We began with a nanobody lying against a mostly helical face of its target, a DUF559 domain-containing protein. Every structure and binding outcome you'll meet here came from a prediction model, and none was measured in an assay.

Here was the target: MAHSNINPKTRTRAQTLRRELTKAEQEMWDLLRDFRPRGARFRRETPIGPYIADFAWLSAKIIIEVDGHSHETNDGRRHDKQRDAWLRSQGFKVLRFDNDQVLDNSDYIFITLEAAISRFLKSEGATP

And here was the starting design: EVQLVESGGGLVQAGGSLRLSCVASGIISDDDVMAWYRQPPGNERDWVATIYRDLTGYADSVKGRFTVSRDNAKNTLYLQMNSLEPEDTATYYCWDVLEQIWGQGTLVTVSS

A model of the two together, with the target as the first chain:
Amino acid sequence: MAHSNINPKTRTRAQTLRRELTKAEQEMWDLLRDFRPRGARFRRETPIGPYIADFAWLSAKIIIEVDGHSHETNDGRRHDKQRDAWLRSQGFKVLRFDNDQVLDNSDYIFITLEAAISRFLKSEGATP
Amino acid sequence: EVQLVESGGGLVQAGGSLRLSCVASGIISDDDVMAWYRQPPGNERDWVATIYRDLTGYADSVKGRFTVSRDNAKNTLYLQMNSLEPEDTATYYCWDVLEQIWGQGTLVTVSS
């Protein structure tokens, strides 16, 4: 039997972990959508070079990342640092948040988004 | 280049108060997002408080006890810490969120 077969318990565990990641990502997306009428243009799962950003507003060069459980390992943390360094080398400002911050510390998330979006829109003269 | 220097840390008994300061070498304006983080011994840095204009936010563990504020004329960010507990023992860092600049840190030790 090939190892490609996934038993039901493993599939259910993976679905639970994915739903937790989706919840934090959905909360972030909901917050980002509230800024769309003000001119923010974030897109989900945006390709940038060898990476796919969770959320990116390309013209503002702002990336929002919501960390999953993979960063709990040394390899995961090292990969995230390399990814962020590369994105910053391309001129992007990377705002990285843990799942727990998005779910539990919404004031920090909102305040940070408000500031980043307002600062860019002010520099562009998009709204008085 | 902007540098951030924290001060005001020290040893304090549980139930006591301290006020931390973070002085910036450049101009801090209402457009800047400033935050306090803390790193307990042997742990990672945890978010404590954030301020942007009149908007403030706090971690649940410090709500009602800590107050973040700033004085733009002095280029200074403050953290007023009341009702301190031994679990508040940490190195406290100020953080310029959008410029991604950390201060050097100031140690706060709360004795029981």

Residues are numbered sequentially along each chain, without an antibody scheme. The binder's framework residues Tyr37 and Trp47 met the target's Tyr108, while Thr50, Tyr52 and Leu55 of CDR2 gathered around the target's Ile111. In CDR1, Val33 rested on target Ala115, and Asp31 paired with target Lys122. In CDR3, Leu98 lay between the helix and a neighbouring strand, and Glu99 paired with target Arg119.

The first trial was Val33→Leu + Thr56→Ile + Gln100→Asp, and for this variant, predicted binding was stronger than the starting design's. Leu33 kept the contact with target Ala115 and, being longer, also reached Thr112. Position 56 in CDR2 still only grazed the target. Asp100 in CDR3 gave up glutamine's hydrogen bond to the backbone of target Val94, and the binder's Tyr52 came off target Ile111. Leucine's wider nonpolar contact may have helped, but we can't divide the credit. All three changes went forward in what I'll call the current lead.

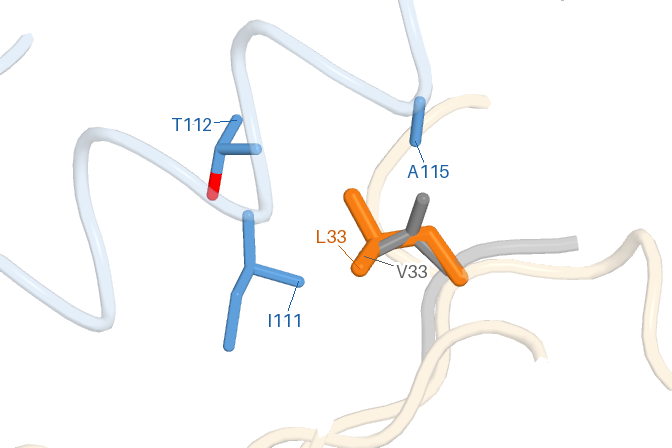
Val33→Leu is shown beside target Ile111, Thr112 and Ala115, with the old side chain gray, the new one orange and target residues blue. These views use one predicted model apiece and draw its polar contacts as dashes; the discussion ignores those that don't recur across predictions.

Following Leu98→Gly, the modelled complex was far less stable than the current lead's. This CDR3 leucine had lain against the target's Ala115, Ala116 and Arg119 and made a backbone hydrogen bond to its Lys93. Glycine held none of these. The binder also lost the salt bridges from Asp31 and Glu99, and a hydrogen bond from Tyr37 to target Gln101, though its Lys63 found target Asp107. Removing the side chain probably both emptied a hydrophobic site and loosened the loop.

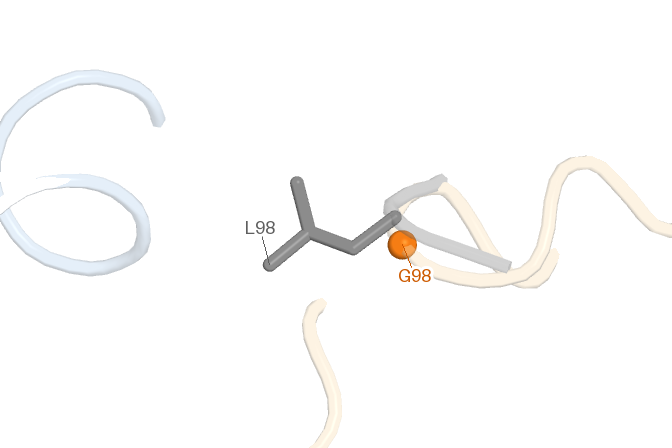
Leu98→Gly is shown with the old binder laid onto the new pose and no target residue near enough to draw.

The binder with Leu98→Thr was expected to bind much less avidly than the current lead. Threonine touched only the target's Arg119, without the two alanines or the backbone bond to Lys93. Taken with glycine, this suggests that the site needed leucine's reach and greasy surface, which a short, partly polar side chain couldn't supply.

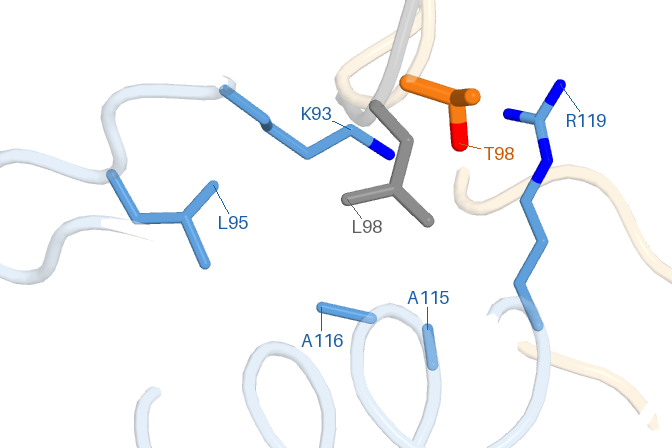
Leu98→Thr is shown with target Lys93, Leu95, Ala115, Ala116 and Arg119.

With Asp31→Trp + Tyr52→Phe + Arg53→Thr, the prediction was for far weaker binding. In the current lead, Asp31 had paired with target Lys122, Tyr52 had covered target Glu114 and Ala115, and Arg53 had brushed target Ser118. The variant couldn't be placed reliably, so we have no new contacts to read. Trading a charge pair for a bulky ring could have hurt, as could removing the tyrosine hydroxyl.

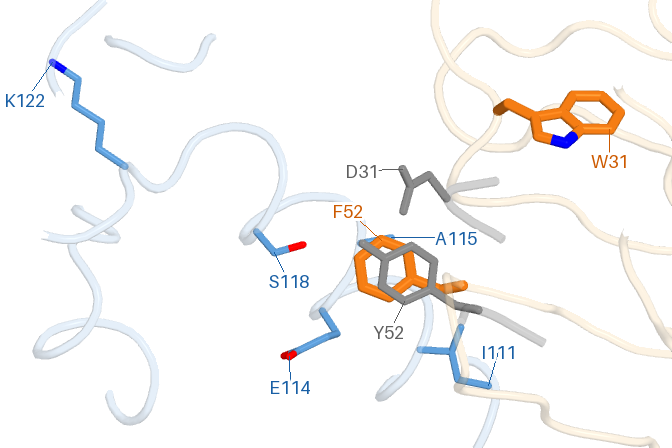
Tyr52→Phe and Asp31→Trp appear with target Ile111, Glu114, Ala115, Ser118 and Lys122.

For the Leu33→Thr + Ile56→Leu variant, expected binding was far weaker than the current lead's, and no trustworthy arrangement of the complex emerged. Leu33 had covered the target's Thr112 and Ala115, whereas Ile56 had only skimmed its Ile111. That makes the smaller, more polar residue at 33 my first suspect, although this pair doesn't isolate it.

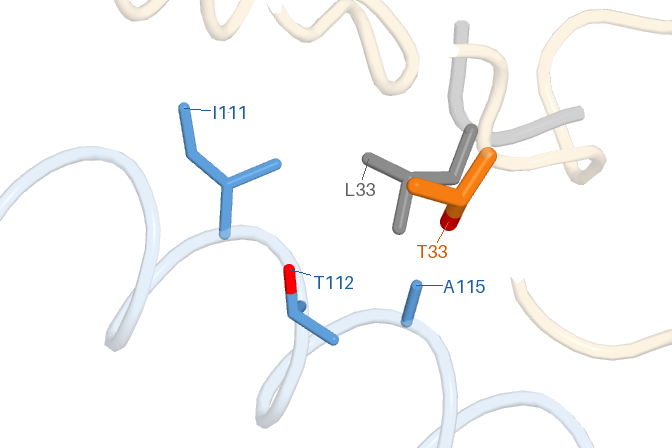
Leu33→Thr appears beside target Ile111, Thr112 and Ala115.

After Leu33→Ile, the complex was computed to be less stable. Isoleucine kept the target's Thr112 and Ala115 and even added Ile111, so the contacts don't explain the drop. Perhaps a side chain branching right next to the backbone fitted less comfortably here. Notice that touching more residues needn't mean fitting better.

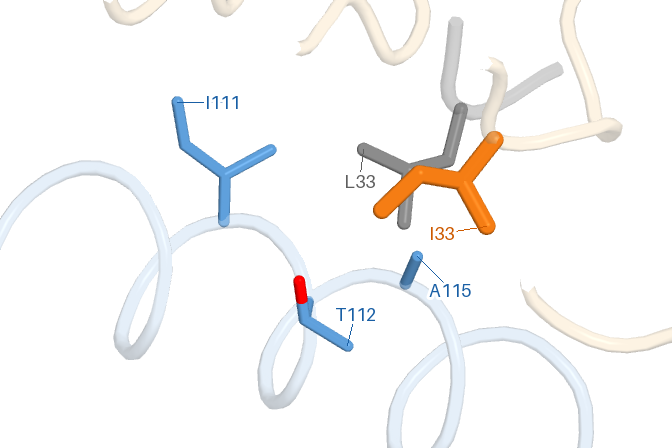
Leu33→Ile is drawn with target Ile111, Thr112 and Ala115.

The binder carrying Val97→Tyr was predicted to hold the target far less tightly than the current lead. This CDR3 valine had hardly reached target Thr112. Tyrosine lay against the target's Lys93, Leu95 and Ala116, with a backbone hydrogen bond to Lys93, and binder Leu33 picked up target Ile111. But next door, the binder's Leu98 lost both target alanines, and its Tyr37 lost the bond to target Gln101. The big ring seems to have made its contacts at the expense of more valuable ones.

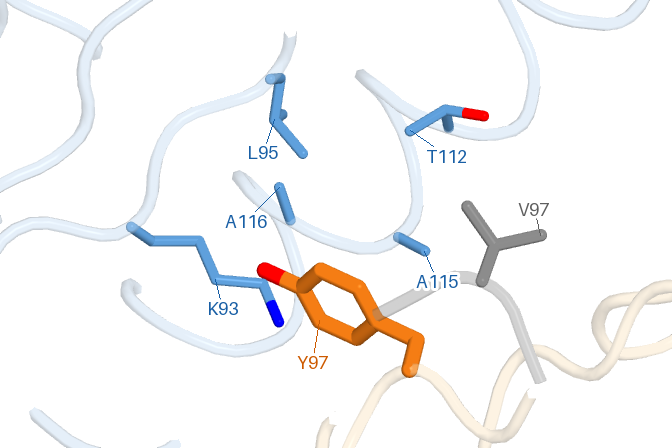
Val97→Tyr is shown among target Lys93, Leu95, Thr112, Ala115 and Ala116.

With Ser29→Thr + Asp32→Asn, both in CDR1, the modelled binder bound about as before. Position 29 made no lasting contact with either side chain. Neutral Asn32 lost the salt bridge that aspartate had made to target Arg119, which suggests that this pair contributed little, perhaps because the binder's Glu99 also served that arginine. The current lead stayed as it was.

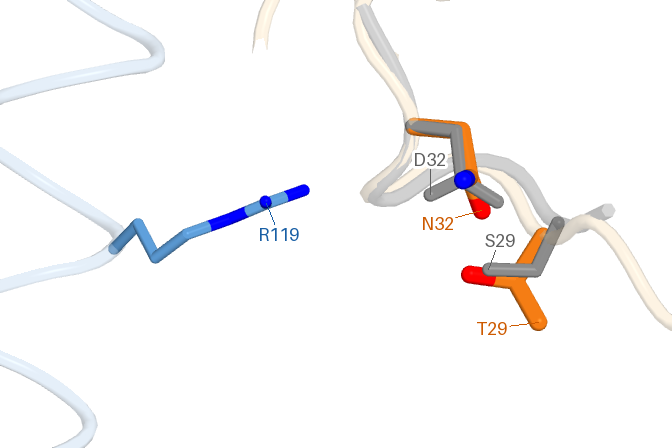
Asp32→Asn and Ser29→Thr are drawn with target Arg119.

For Gly57→Ala + Glu99→Asp, computed binding was stronger than the current lead's. In CDR2, Gly57 had only brushed the target's Asp107 and Ile111, and alanine now sat against Asp107. In CDR3, Asp99 kept the salt bridge to target Arg119 on a shorter arm. An added methyl group can fill a small gap, and a shorter acid has less freedom to lose on binding, so either could have helped. Both were carried forward.

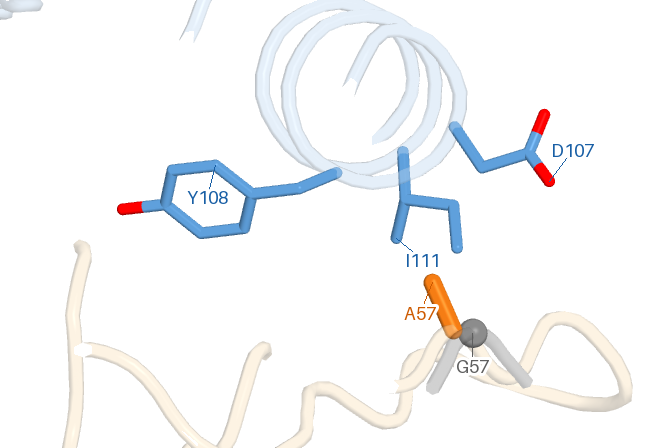
Gly57→Ala appears with target Asp107, Tyr108 and Ile111.

Following Tyr52→Thr + Asp99→Trp, the predicted complex was much less stable, and its geometry was uncertain. The changes removed both the ring that had covered target Glu114 and Ala115 and the negative charge facing target Arg119. Either loss might have been enough, and tryptophan's bulk may have added to the trouble.

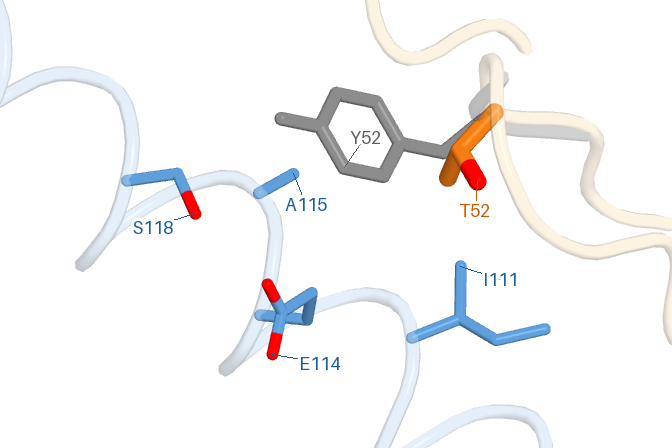
Tyr52→Thr is shown with the variant laid onto the earlier design's pose, beside target Ile111, Glu114, Ala115 and Ser118.

The binder with Ser29→Thr alone was expected to bind about as avidly as the current lead. Neither serine nor threonine engaged the target steadily, so the extra methyl group presumably had nothing to meet. The change wasn't kept.

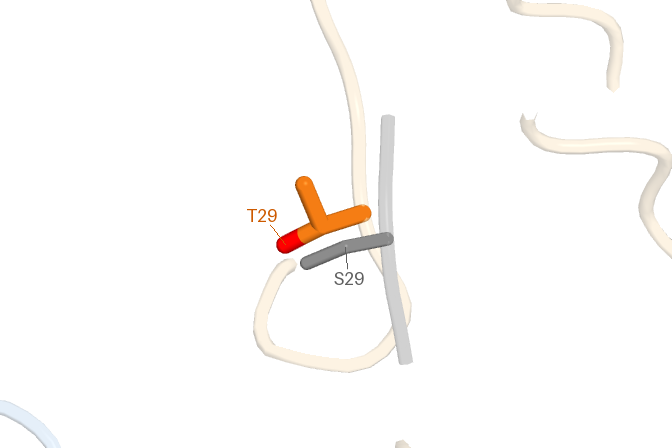
Ser29→Thr is shown with no target residue close enough to draw.

With Val97→Ile, the binder was predicted to bind more avidly. In the current lead, Val97 had no consistent contact, whereas isoleucine, one carbon larger, reached the ring of target Tyr108. Here we can credit a single change. Compare tyrosine at the same position: a modest nonpolar extension apparently fitted where a large ring had disturbed the binder's Leu98. Ile97 joined the current lead.

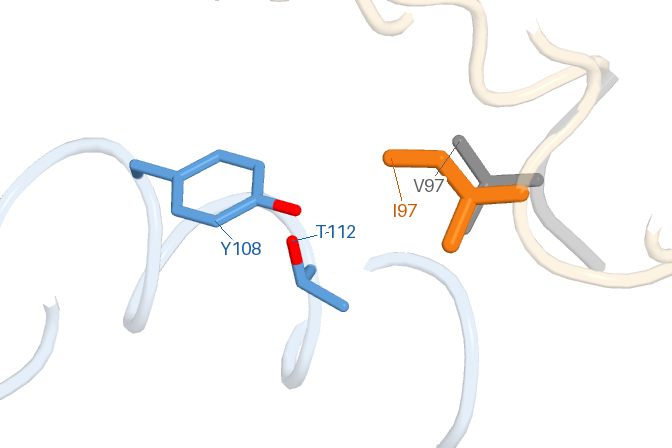
Val97→Ile appears beside target Tyr108 and Thr112.

For the Tyr52→Thr + Arg53→Asn variant, modelled binding was far weaker than the current lead's, with no dependable placement on the target. Arg53 had merely grazed target Ser118, while Tyr52 had lain across target Glu114 and Ala115, a span threonine would struggle to cover. I'd suspect the tyrosine, since each variant replacing it had fared badly, but each had carried other changes too.

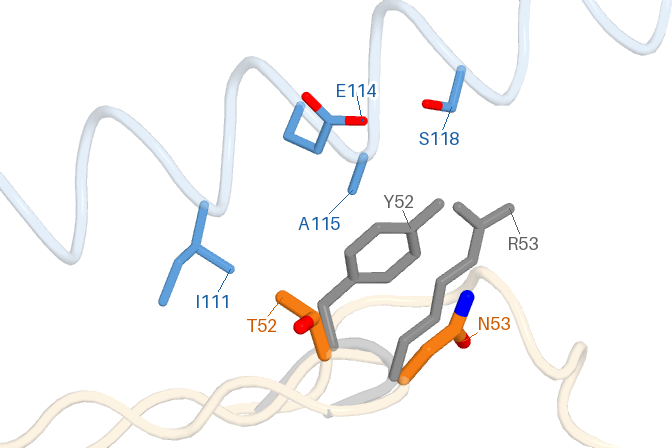
Tyr52→Thr and Arg53→Asn are shown with the variant laid onto the earlier design's pose, near target Ile111, Glu114, Ala115 and Ser118.

After Leu33→Pro + Ile56→Thr + Asp99→Glu, the complex was computed to be far less stable. Pro33 kept target Ala115 but lost Thr112, Thr56 still skimmed target Ile111, and Glu99 paired with the target's Lys93 as well as Arg119. Elsewhere, binder Thr50 came off target Ile111, and binder Ile97 came off target Tyr108. The extra salt bridge apparently couldn't repay the lost packing, and proline's rigid ring may have distorted the backbone.

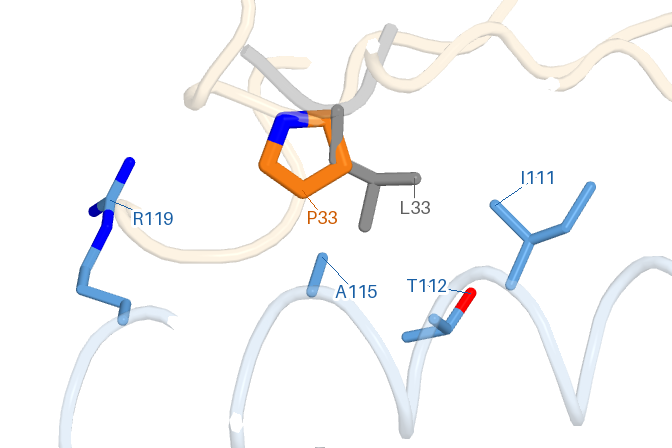
Leu33→Pro is drawn with target Ile111, Thr112, Ala115 and Arg119.

The binder with Leu33→Phe + Tyr52→Ile + Leu55→Ile was expected to bind far less avidly than the current lead. The old side chains had together covered the target's Ile111, Thr112, Glu114 and Ala115, and the new ones couldn't be located with confidence. All three replacements were hydrophobic, so this patch probably depended on shape as well as greasiness.

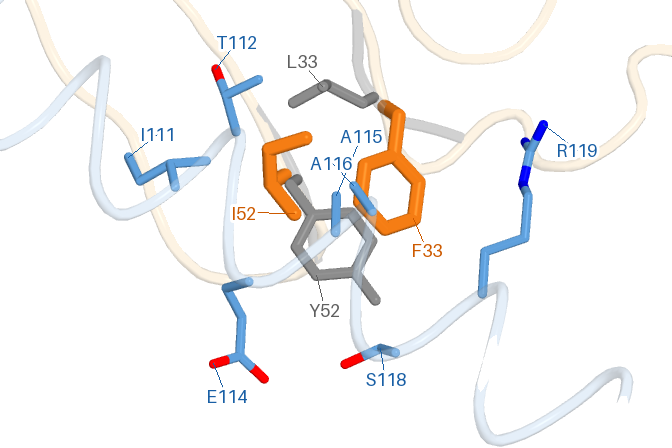
Tyr52→Ile and Leu33→Phe are shown with the variant laid onto the earlier design's pose, by target residues including Ile111, Thr112, Glu114 and Ala115.

With Ala57→Tyr + Ile97→Gln, predicted binding fell far below the current lead's, and the binder's position was left in doubt. Ala57 had sat against target Asp107, where tyrosine may have lacked room. Ile97 had met target Tyr108, for which a polar amide may have been a poorer partner. We can't separate the two effects.

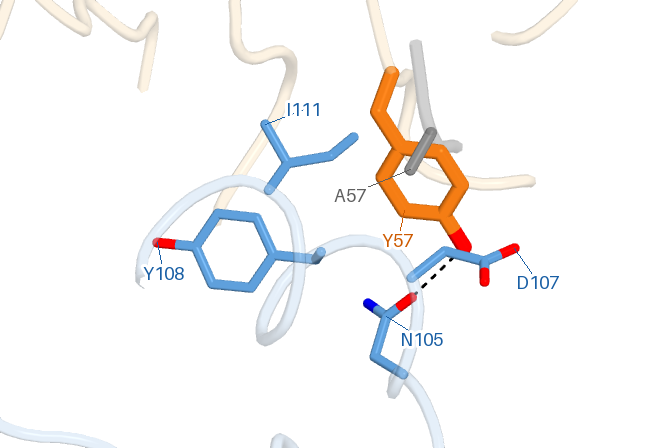
Ala57→Tyr appears with target Asn105, Asp107, Tyr108 and Ile111.

So the best design overall carried Val33→Leu + Thr56→Ile + Gly57→Ala + Val97→Ile + Glu99→Asp + Gln100→Asp. It was predicted to bind far better than the start, with a confidently modelled interface.

This was its sequence: EVQLVESGGGLVQAGGSLRLSCVASGIISDDDLMAWYRQPPGNERDWVATIYRDLIAYADSVKGRFTVSRDNAKNTLYLQMNSLEPEDTATYYCWDILDDIWGQGTLVTVSS

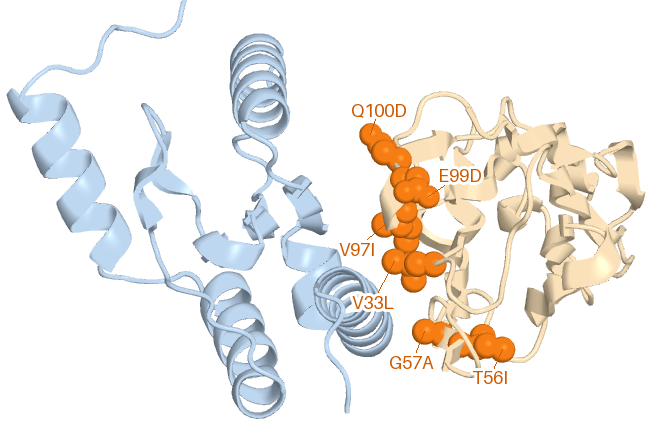
The whole final complex is shown with the target pale blue, the binder pale orange and the side chains that differ from the start as orange spheres.

What, then, did this target want? The predictions favored closely fitted, mostly nonpolar side chains along its helix from Asp107 to Arg119. On the binder, the clearest cases were leucine at 98 over target Ala115 and Ala116, leucine at 33 over target Thr112 and Ala115, and isoleucine at 97 against target Tyr108. With less direct evidence, they favored tyrosine at 52, a small residue such as alanine at 57, and an acid at 99 facing target Arg119. The binder's Asp31, Tyr37, Trp47, Thr50 and Leu55 supplied further contacts, though none was tested alone. The predictions argued against shrinking Leu98, reshaping Leu33, putting a large ring at 97, or gaining new contacts at the cost of the packing already on that helix.